The target is a YdhG-like domain-containing protein from Actinomycetes. Its binding site is a stretch of beta strands and the loops around them, presenting a mix of aromatic, polar and positively charged side chains.

Target sequence: MDEAVRRYRDEIAGPHQPLFDRLHRLILTTCPDAEVALSYGMPTYRVGTRRLNLGAWKHGLSLYVSPHRDGGFSTRHPELAAGKGTIKLTTEAAADISDKEFQDLIRAALGN

The starting design is a helical minibinder of 76 residues: SPQREKELREEAEYQLDVVADRYANSDRLKKDKVARAALKEFMEFAGMDRAELRRLLREQGGFSEAEVDEIMAVLD

Backbone model:
């Protein structure tokens, strides 16, 4: 793990660190060619011109994706959606989301 | 160029979404490193100054003048 990303992860509130670790693993296993670095003040995952940001907030983690590139995730989970491409997660809400569904989101965000 | 214009529009939508989320959800926006970095990196990407960013926040972001003042303060 990139040093700046690891430092960011270690500074996340303890209850949210397992969700970060799960999403980090899912992003890199789903898109093994993804480059990860600290950009926009948070972990940023890039494949070509595509990107996905994973940032902490008071009650969990946000996934920031390009508008309309979430593979229908926001339509299936409108209670987790904000704005045009923001997905707001708590540890509790994320526990009800399968790895497969997160992988589909990740493929939509970073894939062709 | 149409391709550059499309890229700027998409980046603006992305960054406005990030800033709106941080504005609504940060305990103290002035100390929010994500909001600060998002604004700075977007200014660099788009080649815009603070006056242009302020206009974007008002016109495209839909923020009030008071909200724009609060958001712009993260760059101080």
């Amino acid at each position: 793990m990139d040093e700046a990303v690891r430092r960011y992860r270690d500074e996340i509130a303890g209850p949210h660190q397992p969700l970060f670790d799960r999403l980090h693993r899912l992003i890199l296993t789903t898109c093994p060619d993804a480059e990860v670095a600290l950009s926009y003040g948070m972990p940023t995952y890039r494949v070509g011109t595509r990107r996905l940001n994973l940032g902490a907030w008071k009650h969990g983690l946000s996934l920031y994706v390009s508008p309309h590139r979430d593979g229908g995730f926001s339509t299936r989970h409108p209670e987790l959606a904000a704005g045009k491409g923001t997905i707001k997660l708590t540890t509790e809400a994320a526990a009800d989301i399968s790895d497969k569904e997160f992988q589909d989101l990740i493929r939509a965000a970073l894939g062709n | 160029s149409p391709q550059r214009e499309k890229e700027l529009r998409e980046e603006a939508e992305y960054q406005l979404d990030v800033v709106a989320d941080r504005y609504a959800n940060s305990d103290r926006l002035k100390k929010d490193k994500v909001a600060r970095a998002a604004l700075k990196e977007f200014m660099e990407f788009a080649g815009m100054d603070r006056a242009e960013l302020r206009r974007l926040l008002r016109e495209q972001g839909g923020f009030s003048e008071a909200e724009v003042d609060e958001i712009m303060a993260v760059l101080d």

All structures and binding effects here are computed, not measured. Each design adds mutations to the template, meaning the best design so far, and is compared with it.

## Design 1: positions 14 and 41

Lysine in place of Tyr14 and tyrosine in place of Glu41 make the binder's predicted binding far worse. In the template, Tyr14 lies against the target's Arg51, Tyr64 and Val65 and hydrogen-bonds to its Asn53, while Glu41 bonds to target Ser39 and the Tyr40 backbone. The mutant cannot be placed reliably, so its contacts are unknown.

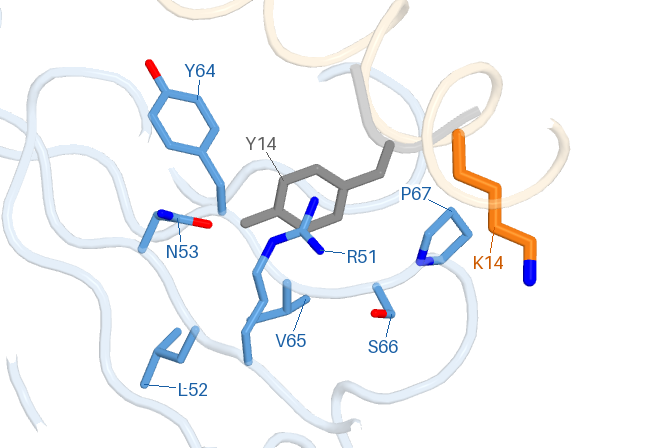
Lysine (orange) in place of Tyr14 (gray), overlaid on the template's pose, with target residues including Arg51, Asn53 and Tyr64 in blue. Each close-up shows one of several predicted models, with close polar atoms joined by dashes; a bond that most other predictions lack is treated as absent in the text.

## Design 2: positions 21 and 38

For predicted binding, arginine in place of Asp21 with isoleucine in place of Ala38 is highly detrimental. Asp21 forms a salt bridge with target Lys88 and a hydrogen bond with target Tyr64, whereas Ala38 only grazes target Tyr40. No dependable pose emerges, though a positive arginine could plausibly be repelled by that lysine.

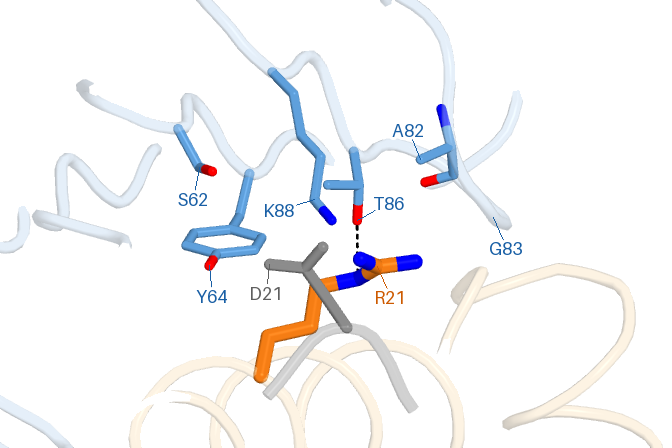
Arginine in place of Asp21, near the target's Tyr64, Thr86 and Lys88.

## Design 3: positions 13 and 22

With lysine in place of Glu13 and valine in place of Arg22, binding is expected to be far looser than the template's. Glu13 hardly meets the target, but Arg22 hydrogen-bonds to target Tyr64 and the Ala56 backbone. Valine's side chain cannot make such bonds, which may be why no clear binding mode appears.

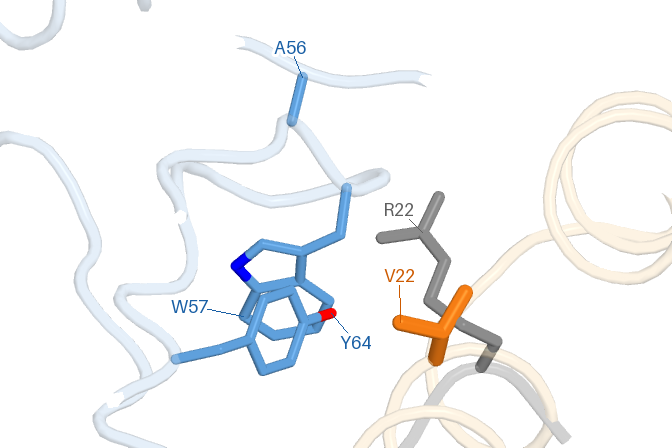
Valine in place of Arg22, overlaid on the template's pose beside target Ala56, Trp57 and Tyr64.

## Design 4: positions 17 and 18

Glutamate in place of Asp17 and alanine in place of Val18 produce much weaker predicted binding. Asp17 hydrogen-bonds along the target backbone from Lys84 to Thr86, and Val18 rests on target Tyr64. A longer acid might fit poorly and alanine might leave a gap, but the new pose is too uncertain to tell.

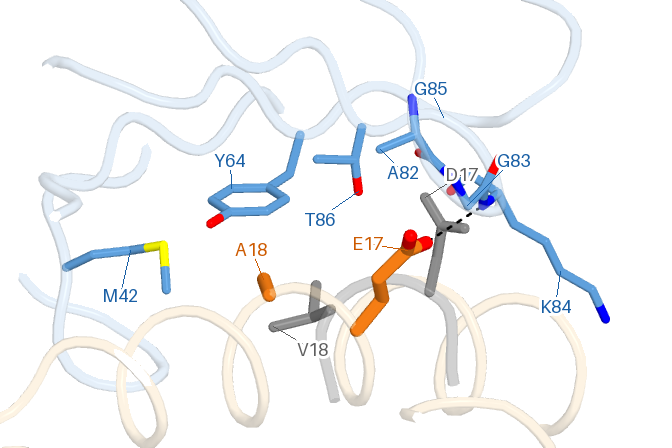
Glutamate in place of Asp17 and alanine in place of Val18, with target Tyr64, Lys84, Gly85 and Thr86.

## Design 5: positions 21 and 22

Within the binder, tryptophan in place of Asp21 and methionine in place of Arg22 sharply decrease computed affinity. Both original residues hydrogen-bond to target Tyr64, and Asp21 also pairs with target Lys88. The largely nonpolar replacements probably cannot sustain this network, and the design finds no convincing pose.

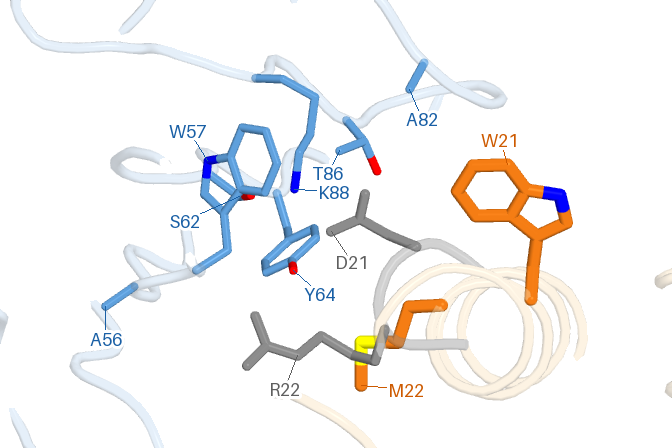
Tryptophan in place of Asp21 and methionine in place of Arg22, overlaid on the template's pose near target Trp57, Tyr64 and Lys88.

## Design 6: positions 25 and 34

Arginines in place of Asn25 and Val34 make modelled binding far worse. Asn25 sits against target Trp57, and Val34 against target Met42. There is no trustworthy pose to inspect, but long, positive side chains may be awkward in these spots, on a surface already carrying positive charge.

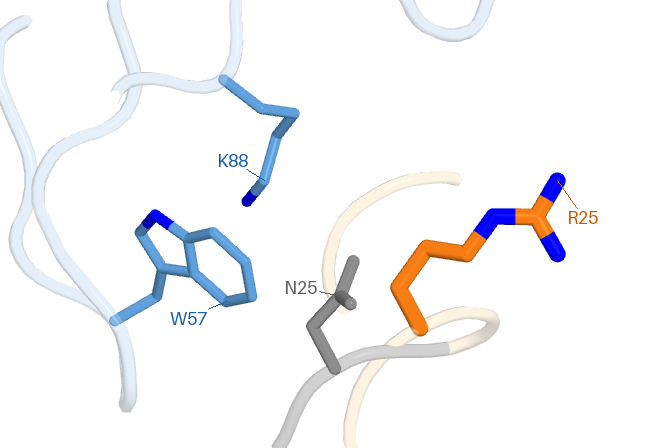
Arginine in place of Asn25, overlaid on the template's pose with target Trp57 and Lys88.

## Design 7: positions 15 and 20

For predicted binding, phenylalanine in place of Gln15 with arginine in place of Ala20 is highly beneficial. Phe15 leans on target Tyr40, as the glutamine does, while position 20 has no lasting target contact in either form. Elsewhere, binder Val18 reaches target Met42 and Asp21 gains a hydrogen bond to target Ser62, though Asp17 loses target Gly83 and Glu41 loses target Ser39.

Packing between aromatic rings is a plausible explanation, but neither mutation is tested alone. Both carry forward into the new template.

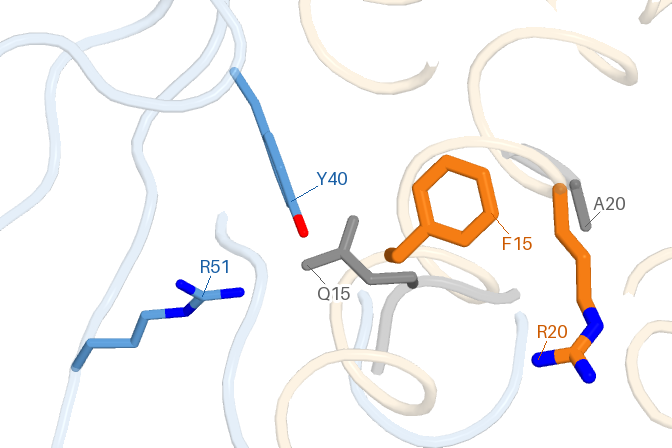
Phenylalanine in place of Gln15 and arginine in place of Ala20, with target Tyr40 and Arg51.

## Design 8: positions 17 and 34

With leucines in place of Asp17 and Val34, predicted binding is about the same as the template's. Leu17 trades hydrogen bonds to the target's Lys84–Thr86 stretch for packing against its Tyr64 and Gly85. Leu34 keeps target Met42 and adds target Gly41 and Gly55. The extra packing may offset the lost bonds, and the template stays unchanged.

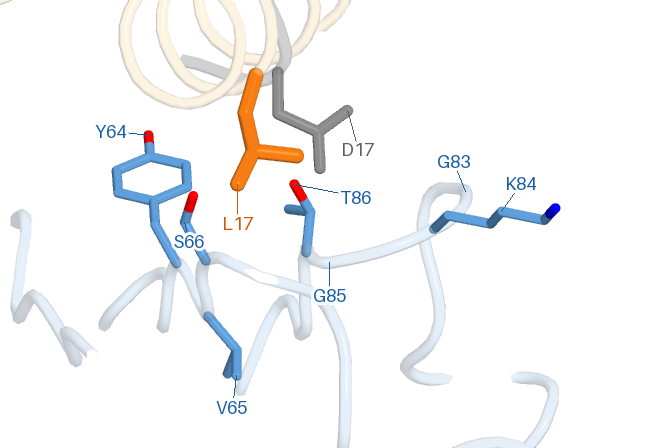
Leucine in place of Asp17, among the target's Tyr64, Lys84, Gly85 and Thr86.

## Design 9: positions 21 and 38

Lysine in place of Asp21 and glutamate in place of Ala38 produce much weaker computed binding. The first puts a positive charge where Asp21 pairs with target Lys88, and the second puts an acid where a methyl group meets target Tyr40. Either could be disruptive, and the mutant has no reliable pose.

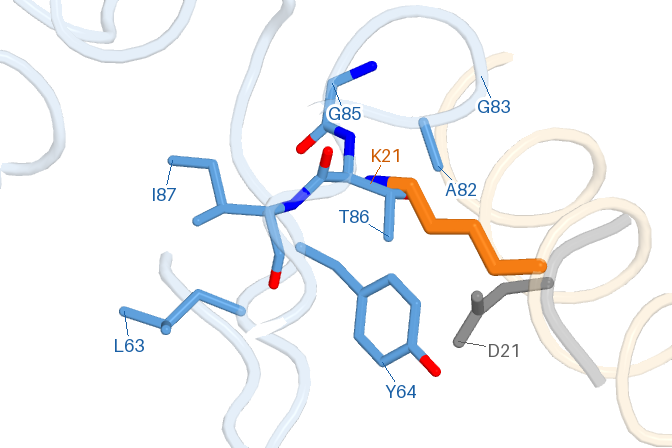
Lysine in place of Asp21, overlaid on the template's pose near target Tyr64, Gly85 and Thr86.

## Design 10: positions 28 and 43

Asparagine in place of Arg28 and leucine in place of Met43 increase the binder's predicted affinity. Position 28 is in a loop and position 43 in the second helix, and neither touches the target consistently, before or after. The contacts do not explain the gain. Both mutations join the template.

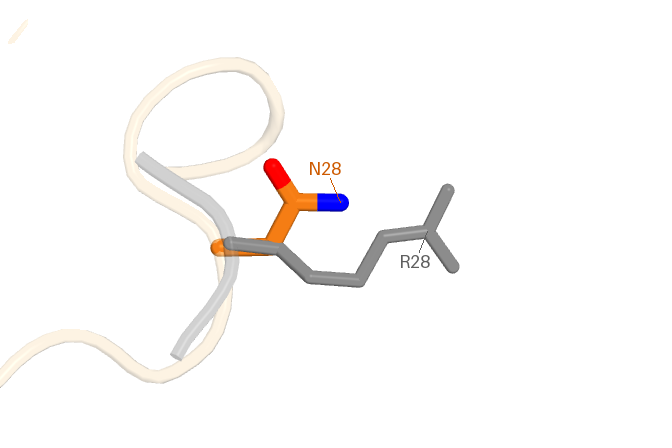
Asparagine in place of Arg28, with no target residue near enough to draw.

## Design 11: positions 43 and 50

Methionine in place of Leu43 and glutamate in place of Arg50 make essentially no difference to modelled binding. Position 50, in the third helix, lacks a persistent target contact, as does position 43. Restoring methionine at no apparent cost hints that Asn28 matters more than Leu43, although Glu50 could mask a loss. The template keeps Leu43 and Arg50.

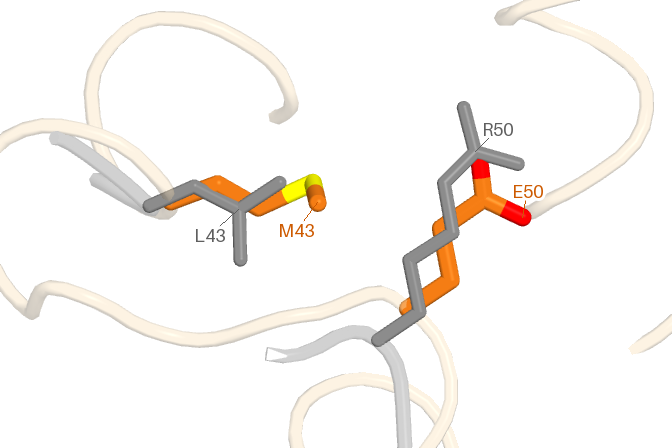
Methionine in place of Leu43 and glutamate in place of Arg50, with no target residue close enough to show.

## Design 12: positions 21 and 41

For predicted binding, asparagine in place of Asp21 with aspartate in place of Glu41 is strongly detrimental. Asn21 keeps the hydrogen bonds to target Ser62 and Tyr64, but loses the salt bridge to target Lys88 and the contact with target Thr86. Asp41 holds target Tyr40 much as glutamate does.

This points toward the charge at position 21, though the shorter acid at 41 may contribute, and binder Val34 also loses target Met42.

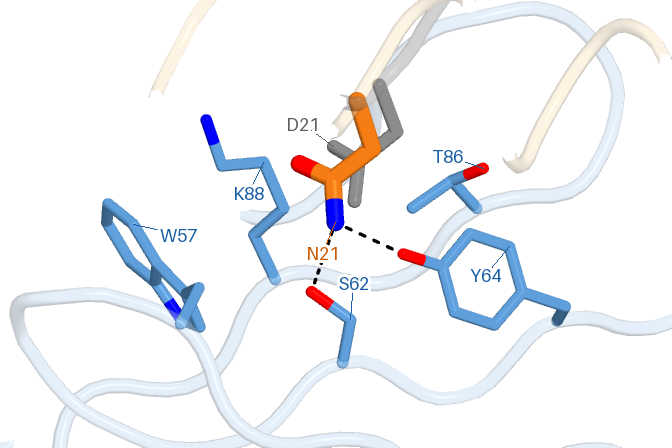
Asparagine in place of Asp21, with the target's Ser62, Tyr64, Thr86 and Lys88.

## Design 13: positions 17 and 38

With tyrosine in place of Asp17 and leucine in place of Ala38, binding is expected to be looser. In the current template, Asp17 hydrogen-bonds to target His68, whereas Tyr17 lies against target Pro67 and Lys84. Leu38 still meets target Tyr40, but binder Phe15 and Ala37 lose that ring, suggesting that the added bulk disturbs the packing around it.

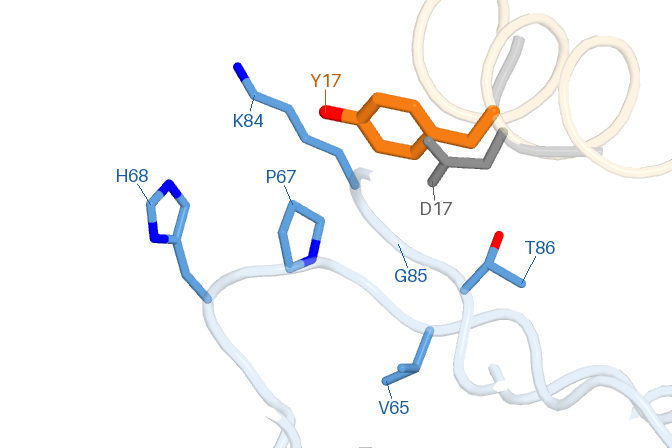
Tyrosine in place of Asp17, beside target Pro67, His68 and Lys84.

## Design 14: positions 11 and 14

Alanine in place of Glu11 and methionine in place of Tyr14 produce weaker predicted binding. Ala11 gives up a salt bridge to target Arg51 and a hydrogen bond to target Tyr40. Met14 packs against the target's Arg51, Tyr64 and Val65 but lacks tyrosine's hydrogen bond to its Asn53. The missing polar contacts are a likely cause.

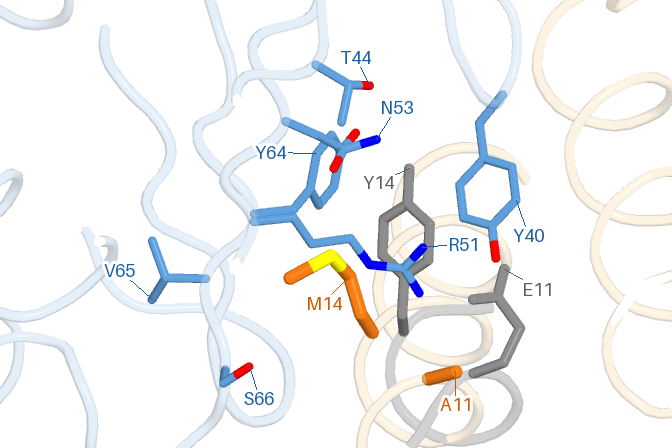
Alanine in place of Glu11 and methionine in place of Tyr14, with target Tyr40, Arg51 and Asn53.

## Design 15: positions 17 and 41

Within the binder, asparagine in place of Asp17 and leucine in place of Glu41 greatly decrease computed affinity. Asn17 bonds to the backbone of target Lys84 instead of to target His68. Leu41 still touches target Tyr40 but loses the hydrogen bond to its backbone. Since design 8 tolerates losing Asp17, position 41 is the likelier cause.

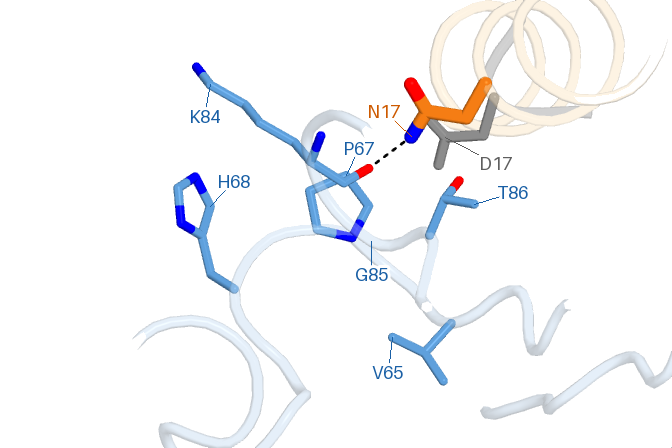
Asparagine in place of Asp17, near target His68, Lys84 and Gly85.

## Design 16: positions 21 and 27

Arginine in place of Asp21 and glutamate in place of Asp27 make predicted binding far worse. Arg21 loses the links to target Ser62 and Lys88 and bonds to the target's Lys84 backbone, while Glu27 loses a faint loop contact with target Lys58. The binder shifts, perhaps because of the reversed charge, and its Val18 comes away from target Met42 and Tyr64.

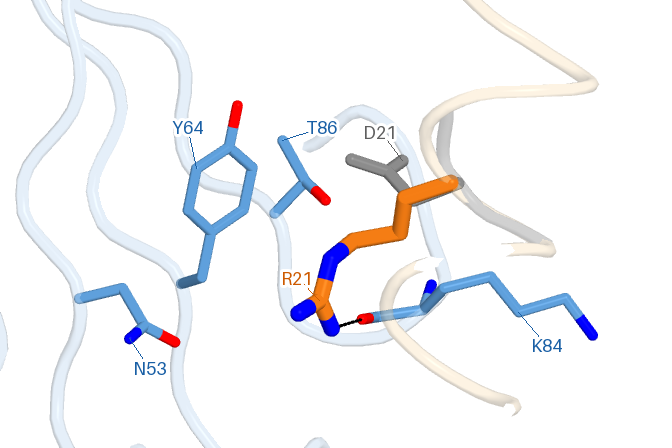
Arginine in place of Asp21, with the template overlaid on the new pose near target Tyr64, Lys84 and Thr86.

## Design 17: positions 21 and 41

For modelled binding, glycine in place of Asp21 with isoleucine in place of Glu41 is severely detrimental. The acids that engage target Lys88 and the Tyr40 backbone are both gone, and glycine may also loosen the first helix. No credible pose is available to check either idea.

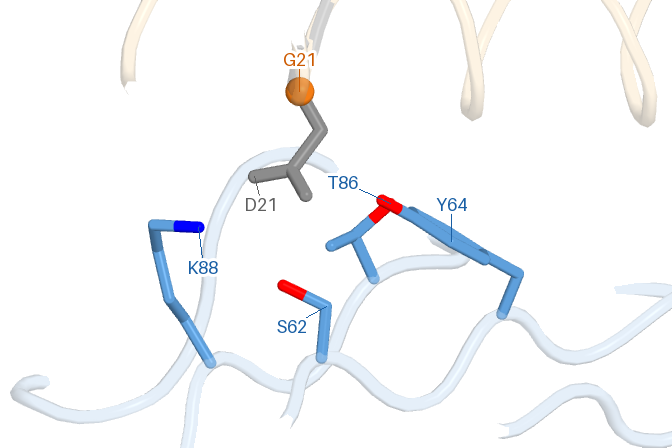
Glycine in place of Asp21, overlaid on the template's pose with target Ser62, Tyr64 and Lys88.

## Design 18: positions 14 and 18

With arginine in place of Tyr14 and serine in place of Val18, binding is expected to be far looser. Tyr14 covers the target's Tyr40, Arg51, Asn53 and Ser66, and Val18 nestles among its Tyr40, Met42 and Tyr64. The new pose is unresolved, but arginine may repel target Arg51, and serine offers little nonpolar surface.

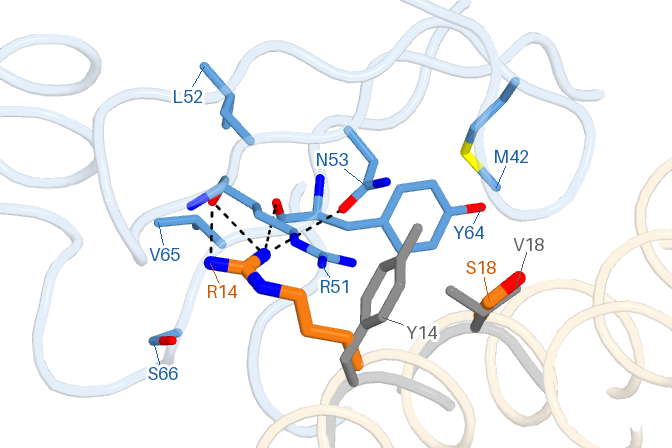
Arginine in place of Tyr14 and serine in place of Val18, with target Met42, Arg51, Asn53 and Tyr64.

## What this target wants

The best design is design 10, which carries Phe15, Arg20, Asn28 and Leu43 and is predicted to bind far better than the start.

Its sequence: SPQREKELREEAEYFLDVVRDRYANSDNLKKDKVARAALKEFLEFAGMDRAELRRLLREQGGFSEAEVDEIMAVLD

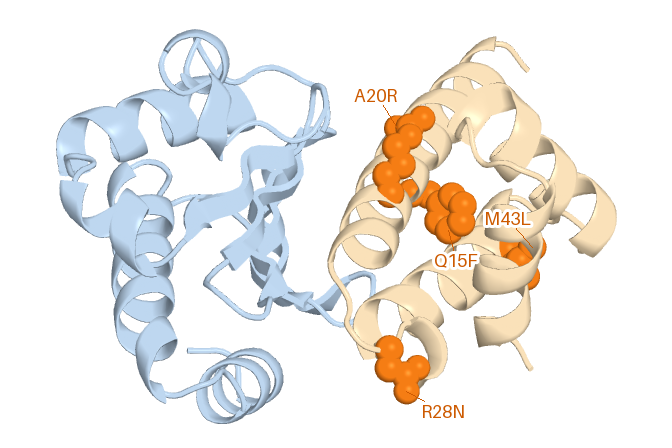
The final complex, with the target pale blue, the binder pale orange and side chains that differ from the start as orange spheres.

The binder's first two helices carry the confidently modelled interface. Because mutations always come in pairs, preferences at single positions are inferences.

The predictions most consistently favor aspartate at binder position 21, facing target Ser62, Tyr64 and Lys88, and glutamate at 41, reaching the backbone of target Tyr40. Every design that replaces either fares far worse, even with closely related side chains. They also favor keeping the binder's Glu11 opposite target Arg51, Tyr14 against target Asn53, and Arg22 within reach of the target's Ala56 backbone.

Around target Tyr40 and Met42, the predictions favor nonpolar binder residues: phenylalanine at 15, valine at 18, valine or leucine at 34, and a small alanine at 38. Position 17 appears more flexible, accepting leucine alongside Leu34. The changes to avoid are positive charges at 14, 21 or 34, a smaller side chain at 18, and extra bulk at 38.